The target was the regulatory protein RecX from Alcaligenaceae.

Target sequence: MTRANRQRGAQEARTRTAYKIMQSIFERCRAEGLTDEQTHQAIKDAYPWGERRAWPYKAWLIARREFYEAHGLPLRARRSIAESLEADS

Starting nanobody, numbered sequentially along the chain: QVQLVESGGRLVQTGGSLRLSCAASGDTRSILIMGWFRQAPGKEREFVAAIIVSDGFTYYADSVAGRFTISRDNAKNTVALQMNSLKPEDTAIYYCAALVLRRDGRTKYYWGQGTQVTVSS

Co-folded model of the target and the binder:
Amino acid sequence: MTRANRQRGAQEARTRTAYKIMQSIFERCRAEGLTDEQTHQAIKDAYPWGERRAWPYKAWLIARREFYEAHGLPLRARRSIAESLEADS
Amino acid sequence: QVQLVESGGRLVQTGGSLRLSCAASGDTRSILIMGWFRQAPGKEREFVAAIIVSDGFTYYADSVAGRFTISRDNAKNTVALQMNSLKPEDTAIYYCAALVLRRDGRTKYYWGQGTQVTVSS
Repeated sequence: MTRANRQRGAQEARTRTAYKIMQSIFERCRAEGLTDEQTHQAIKDAYPWGERRAWPYKAWLIARREFYEAHGLPLRARRSIAESLEADS
Repeated sequence: QVQLVESGGRLVQTGGSLRLSCAASGDTRSILIMGWFRQAPGKEREFVAAIIVSDGFTYYADSVAGRFTISRDNAKNTVALQMNSLKPEDTAIYYCAALVLRRDGRTKYYWGQGTQVTVSS
């Protein structure tokens, strides 16, 4: 197995973990009748990997984009991923 | 309101094992995720391990994967962290954490007091 394949596998695993976290929170928020904004805030608060910049946060944002598109949650489409990294404080 | 109490931290030798425990009380049905973070001197608090309450899915920081195992006892609202193959860089205060869905629809992490783990050479 090459170095590039190992790195790709690790990135995919982290993205899958992020997606699973979001799915679990979304399902609970849906069951409680929460708004999309409340659901977004709940997902935002669940980020586990430290500073919201650089590579670990990029995997989270990739999963978030896919999850939000799949479930109709509002995206912050007017901001780049880099700009989104600086907004989470 | 949720309260978390950790136990089990102590001094151990490199290569040793240790089991941490955390008990949750209060509004425990509102807990979405339970887990462990740690903070070494001069460093920011970092994620270690977590378990999703609804389905038992577990996930770990890369630095501990394969060495640490998180588990949960649903009947007792407790989580444990089994720590094997300990290294000096695992030295830190370990905090139990719970991500809680509050009645106002917001989520918040609640934290325990911390338990010290020291791994000597």

All structures and binding effects described here were computed, not measured in a laboratory.

## Mutant 1

The binder's replacements were R to P at position 29, Y to F at 59 and T to R at 107. R29 had made a backbone hydrogen bond to target R28, Y59 had rested on target T17 and I21, and T107 had hydrogen-bonded to target A42 and D45. Against the incumbent, the starting design, the predicted outcome was a large loss. No reliable complex emerged to explain it.

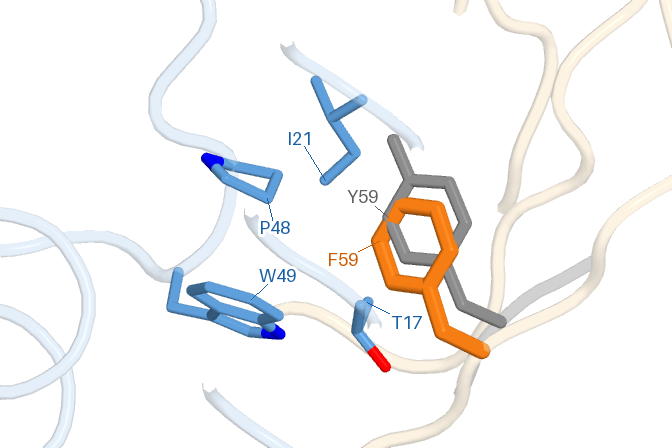
Y to F at 59 near target T17 and I21, with the old side chain gray, the new one orange and target residues blue. Throughout, dashed lines are the polar contacts of just the one model drawn; the text counts only contacts that most of the models share.

## Mutant 2

Y went to H at position 59, R to H at 106 and T to W at 107, where threonine had held target A42 and D45. R106 had grazed target Q41. Predicted binding was weaker than the incumbent's. H59 kept its packing and H106 bonded to Q41, but W107 lay against target R28, C29 and A42 without threonine's hydrogen bonds, perhaps too bulky for the site.

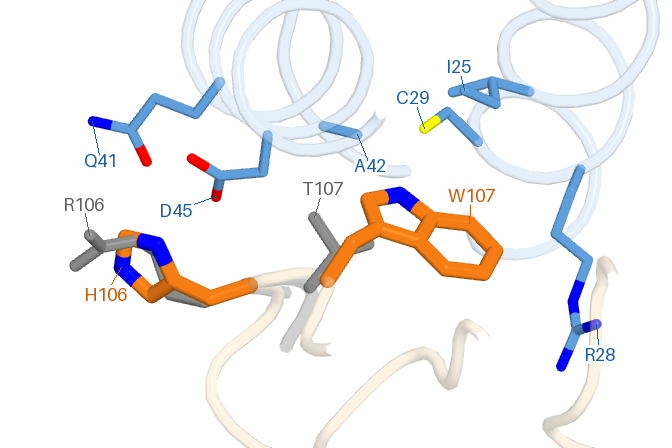
T to W at 107 and R to H at 106, with target R28, C29, Q41 and A42.

## Mutant 3

L became E at position 32, and Y became R at 109. L32 had leaned on target R28, while Y109 had skimmed target D45 and A46. This mutant was predicted to associate less readily. E32 formed a salt bridge with R28, and R109 bonded to the target's Y47 backbone. The cost of stripping water from these charges may have outweighed their new bonds.

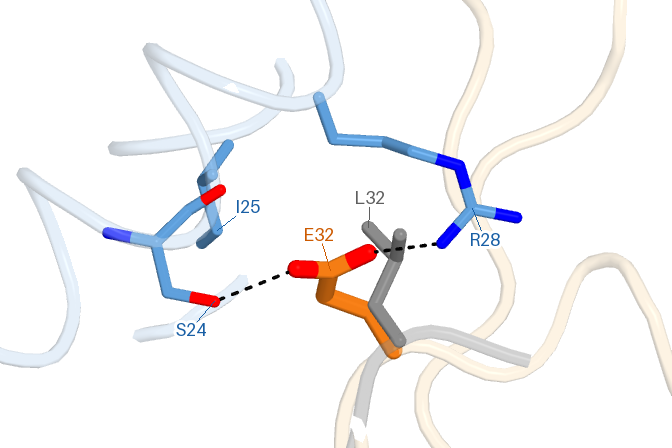
L to E at 32, with target S24, I25 and R28.

## Mutant 4

The replacements were I to L at position 33, which had brushed target I21, and G to I at 105, marginally near target L34 and Q38. The computed verdict was essentially no change, and the incumbent stayed. L33 only grazed target A46 and I105 found no lasting partner, suggesting both were peripheral.

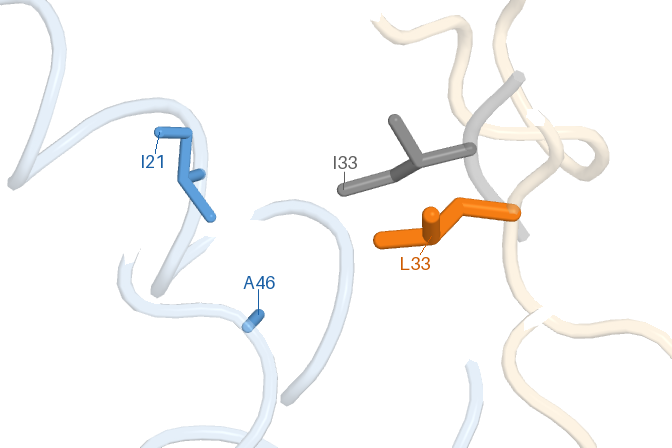
I to L at 33, with target I21 and A46.

## Mutant 5

S went to W at position 30, I to Y at 31 and R to L at 106. The first two had skirted target R28, the third target Q41. Predicted binding stayed about level. W30 settled against target E32, Y31 remained marginal and L106 had no steady contact, so extra bulk at the rim apparently bought little.

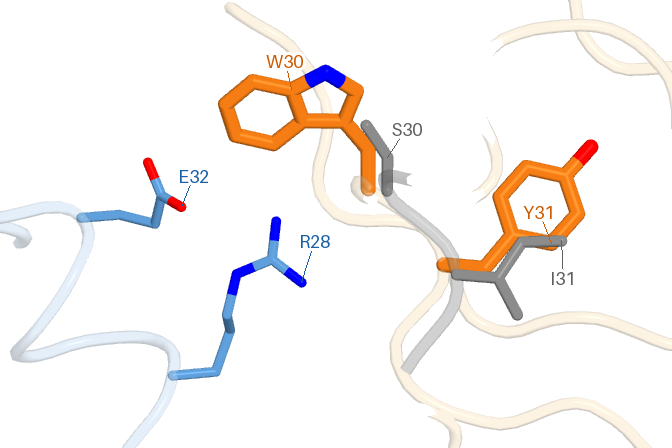
S to W at 30 and I to Y at 31, with target R28 and E32.

## Mutant 6

This mutant combined I to G at position 31, Y to F at 59 and Y to D at 109. Y59 had covered target T17 and I21; the others had made glancing contacts. The modelled outcome was a loss. G31 bonded through its backbone to target R28 and F59 additionally reached target W49, but D109 made no stable contact, possibly repelled by target D45.

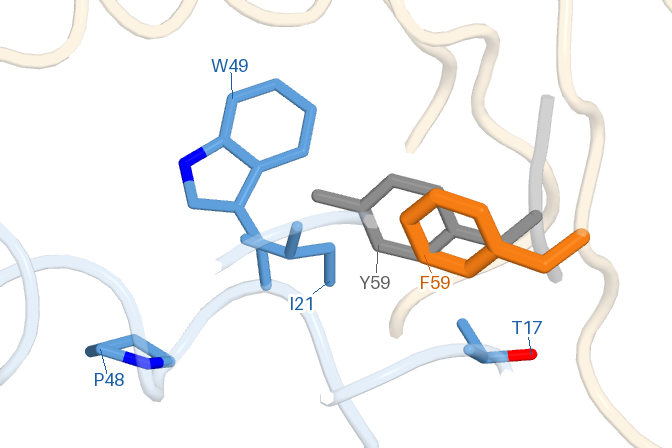
Y to F at 59, with target T17, I21 and W49.

## Mutant 7

R became K at position 29, Y became I at 59 and Y became L at 109. These had met target R28, T17 with I21, and the edge of D45 and A46, respectively. Binding was predicted to be weaker. K29 and I59 preserved their contacts while L109 disengaged. Losing either aromatic ring could have mattered.

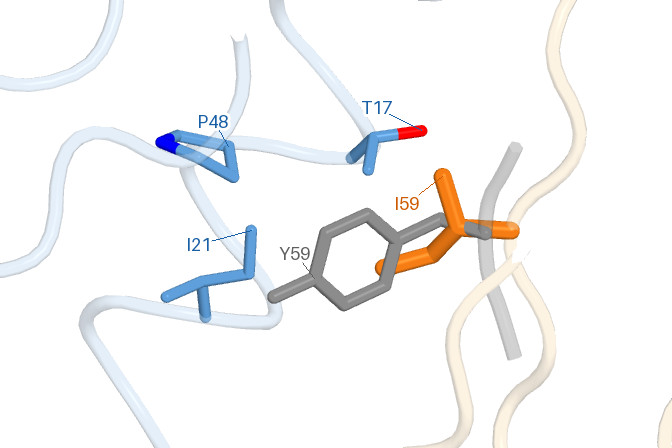
Y to I at 59, with target T17, I21 and P48.

## Mutant 8

Y went to M at position 59, over target T17 and I21, and L to Q at 99, which had sat on target A46. The mutant associated less readily in the prediction. Both new residues kept the same partners, leaving no clear explanation, though a polar amide may have suited alanine's methyl group poorly.

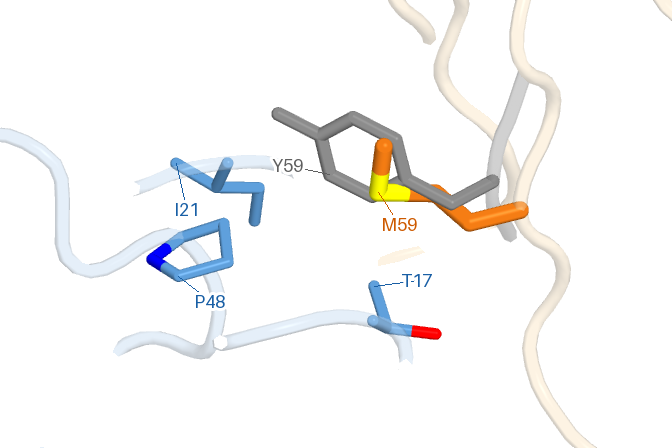
Y to M at 59, with target T17, I21 and P48.

## Mutant 9

The replacements were D to N at position 55 and T to G at 107. D55 had formed a salt bridge with target K20, and T107 had engaged target A42 and D45. The predicted verdict was no appreciable change. N55 let go of K20, while G107 bonded to D45 through its backbone. Neither original side chain seemed indispensable.

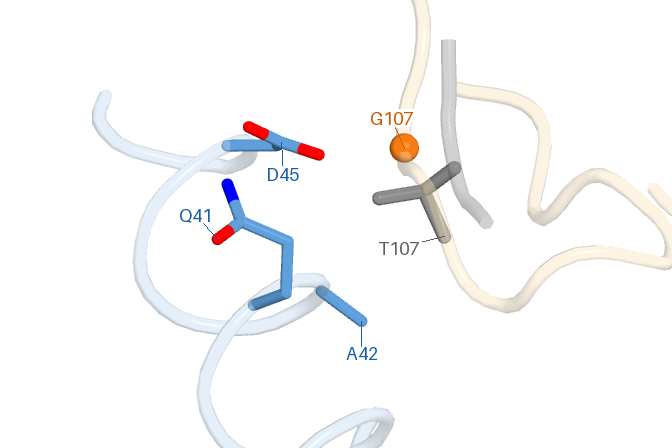
T to G at 107, with target Q41, A42 and D45.

## Mutant 10

S became Y at position 30, I became R at 52 and L became Y at 99. S30 had grazed target R28, I52 had nestled against target K20, I21 and S24, and L99 had touched target A46. Predicted binding fell sharply, with no trustworthy pose. Arginine beside K20 was a plausible culprit, though it was not tested alone.

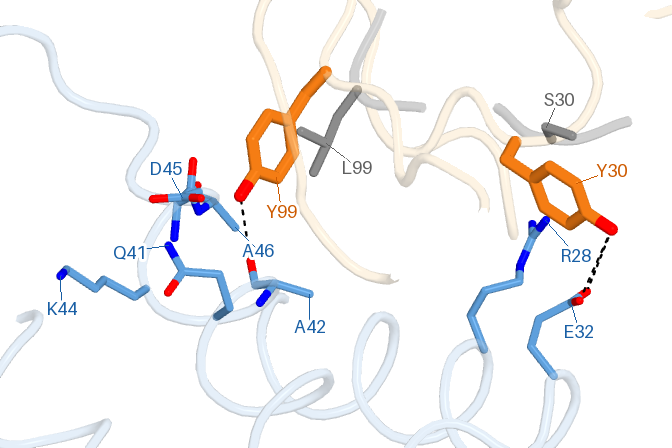
L to Y at 99 and S to Y at 30, with target R28, E32, D45 and A46.

## Mutant 11

D went to S at position 104 and R to L at 106, which had lightly touched target Q38 and Q41, respectively. The computed outcome was a wash, leaving the starting design as incumbent. S104 gained a backbone hydrogen bond to Q38 and L106 disengaged, suggesting this stretch of CDR3 depended little on its charges.

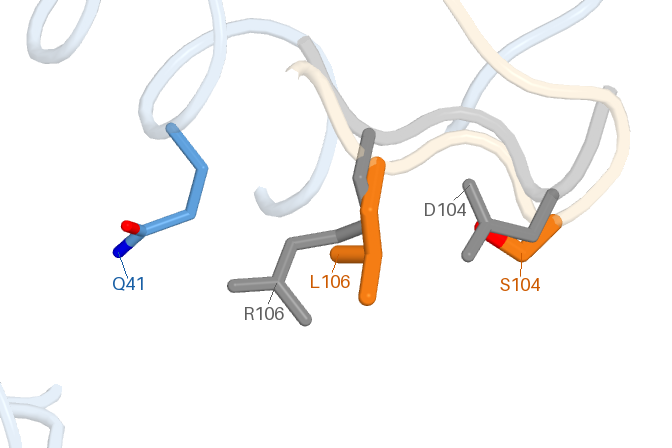
R to L at 106 and D to S at 104, with target Q41.

## Mutant 12

I became V at position 33 and D became T at 104, previously in faint contact with target I21 and Q38. Predicted binding was about the same as the incumbent's. V33 lost touch and T104 stayed marginal. Binder D55 also lost its salt bridge, again at little apparent cost.

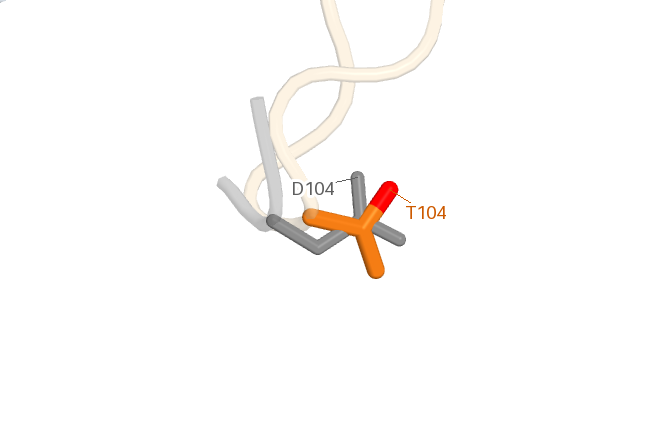
D to T at 104, with no target residue near enough to draw.

## Mutant 13

The replacements were R to D at position 29, R to S at 106 and Y to W at 109. R29 had backbone-bonded to target R28, R106 had grazed target Q41, and Y109 had skimmed target D45 and A46. The mutant was predicted to associate more readily and became the incumbent. D29 kept the backbone bond, S106 made no steady contact, and W109 bonded to the D45 backbone. The indole's hydrogen-bond donor may have helped, as may an acid near R28, but their contributions were not separated.

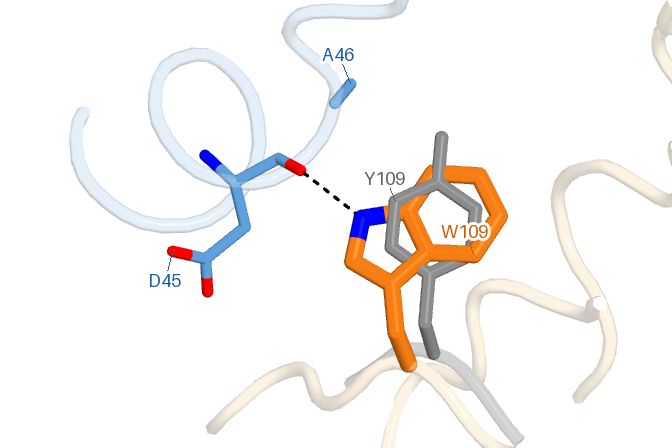
Y to W at 109, with target D45 and A46.

## Mutant 14

On the new incumbent, D went to Y at position 55, Y to W at 59 and T to S at 107. D55 had paired with target K20, Y59 had covered target T17, I21 and P48, and T107 had held target A42 and D45. The predicted verdict was impairment. Y55 bonded to target E27, W59 reached target W49 and S107 retained both partners. However, binder F47 lost target P48 and binder W109 lost its hydrogen bond, so the larger rings may have shifted the fit.

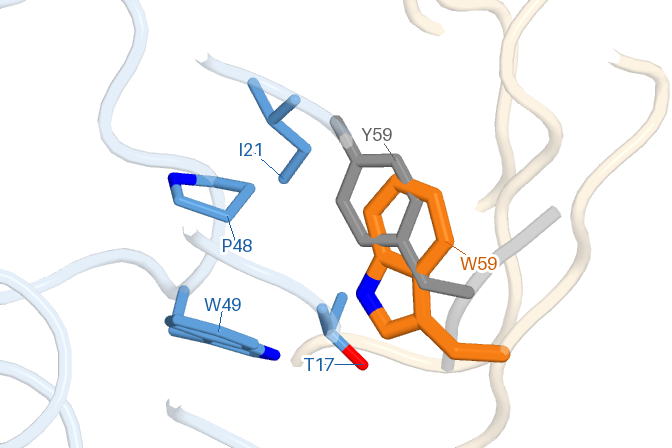
Y to W at 59, with target T17, I21, P48 and W49.

## Mutant 15

L became Y at position 99, where leucine had touched target A46, and T became S at 107, beside target A42 and D45. Predicted binding went up, and both replacements were carried forward. Y99 spread across target I25, D45 and A46 and bonded to the A42 backbone, while S107 kept the bond to D45. Tyrosine probably filled space that leucine had left open, perhaps aided by the smaller serine. Each had appeared in a losing mutant, so context evidently mattered.

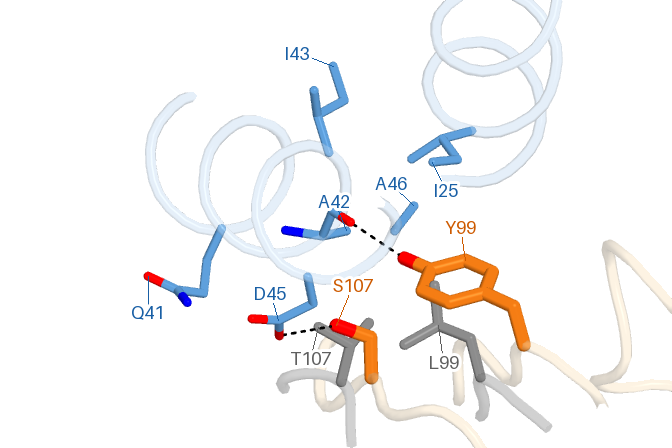
L to Y at 99 and T to S at 107, with target I25, A42, D45 and A46.

## Mutant 16

L went to K at position 32 and I to Y at 52. L32 had packed against target I25 and R28, and I52 against target K20 and I21. The predicted outcome was a large loss, with no credible complex to inspect. Lysine might have been repelled by R28, or tyrosine crowded against the helix.

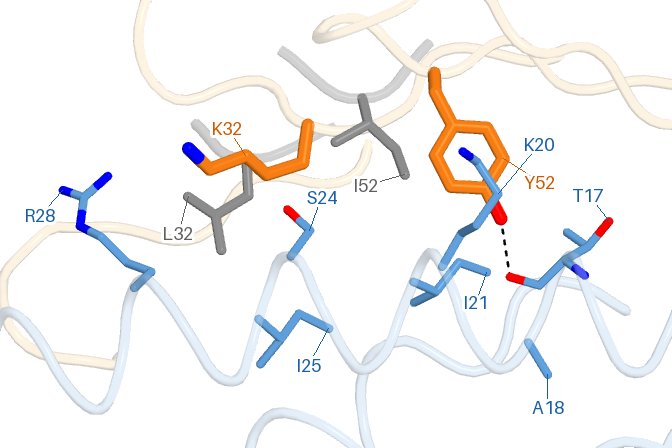
I to Y at 52 and L to K at 32, with target K20, I21, I25 and R28.

## What the target wanted

Mutant 15 was the best design, with a confidently modelled interface and predicted binding far better than the start. It carried D29, Y99, S106, S107 and W109.

Final sequence: QVQLVESGGRLVQTGGSLRLSCAASGDTDSILIMGWFRQAPGKEREFVAAIIVSDGFTYYADSVAGRFTISRDNAKNTVALQMNSLKPEDTAIYYCAAYVLRRDGSSKWYWGQGTQVTVSS

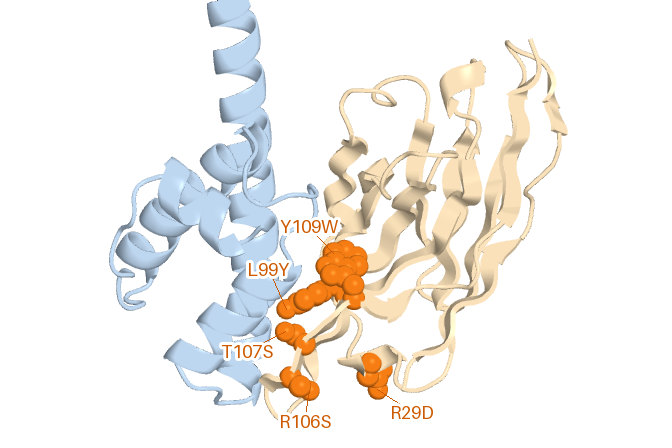
The final complex, with the target pale blue, the binder pale orange and the changed side chains as orange spheres.

The predictions favored aliphatic binder residues L32 and I52 and aromatic F57 and Y59 along the target helix from T17 to R28, with binder F47 on target P48 and W49. Around target A42 to A46, they favored hydrogen-bonding aromatics at binder positions 99 and 109, and a small residue at 107. Binder D29 held target R28 through its backbone, while D55 and D62 paired with target K20 and R14, although the D55 bridge looked dispensable. Binder positions 30, 31, 33 and 104 to 106 seemed tolerant.

The predictions argued against charge at binder position 32, large side chains at 52 or 107, and replacing Y59. Those changes always came with others, so the individual blame remained an inference.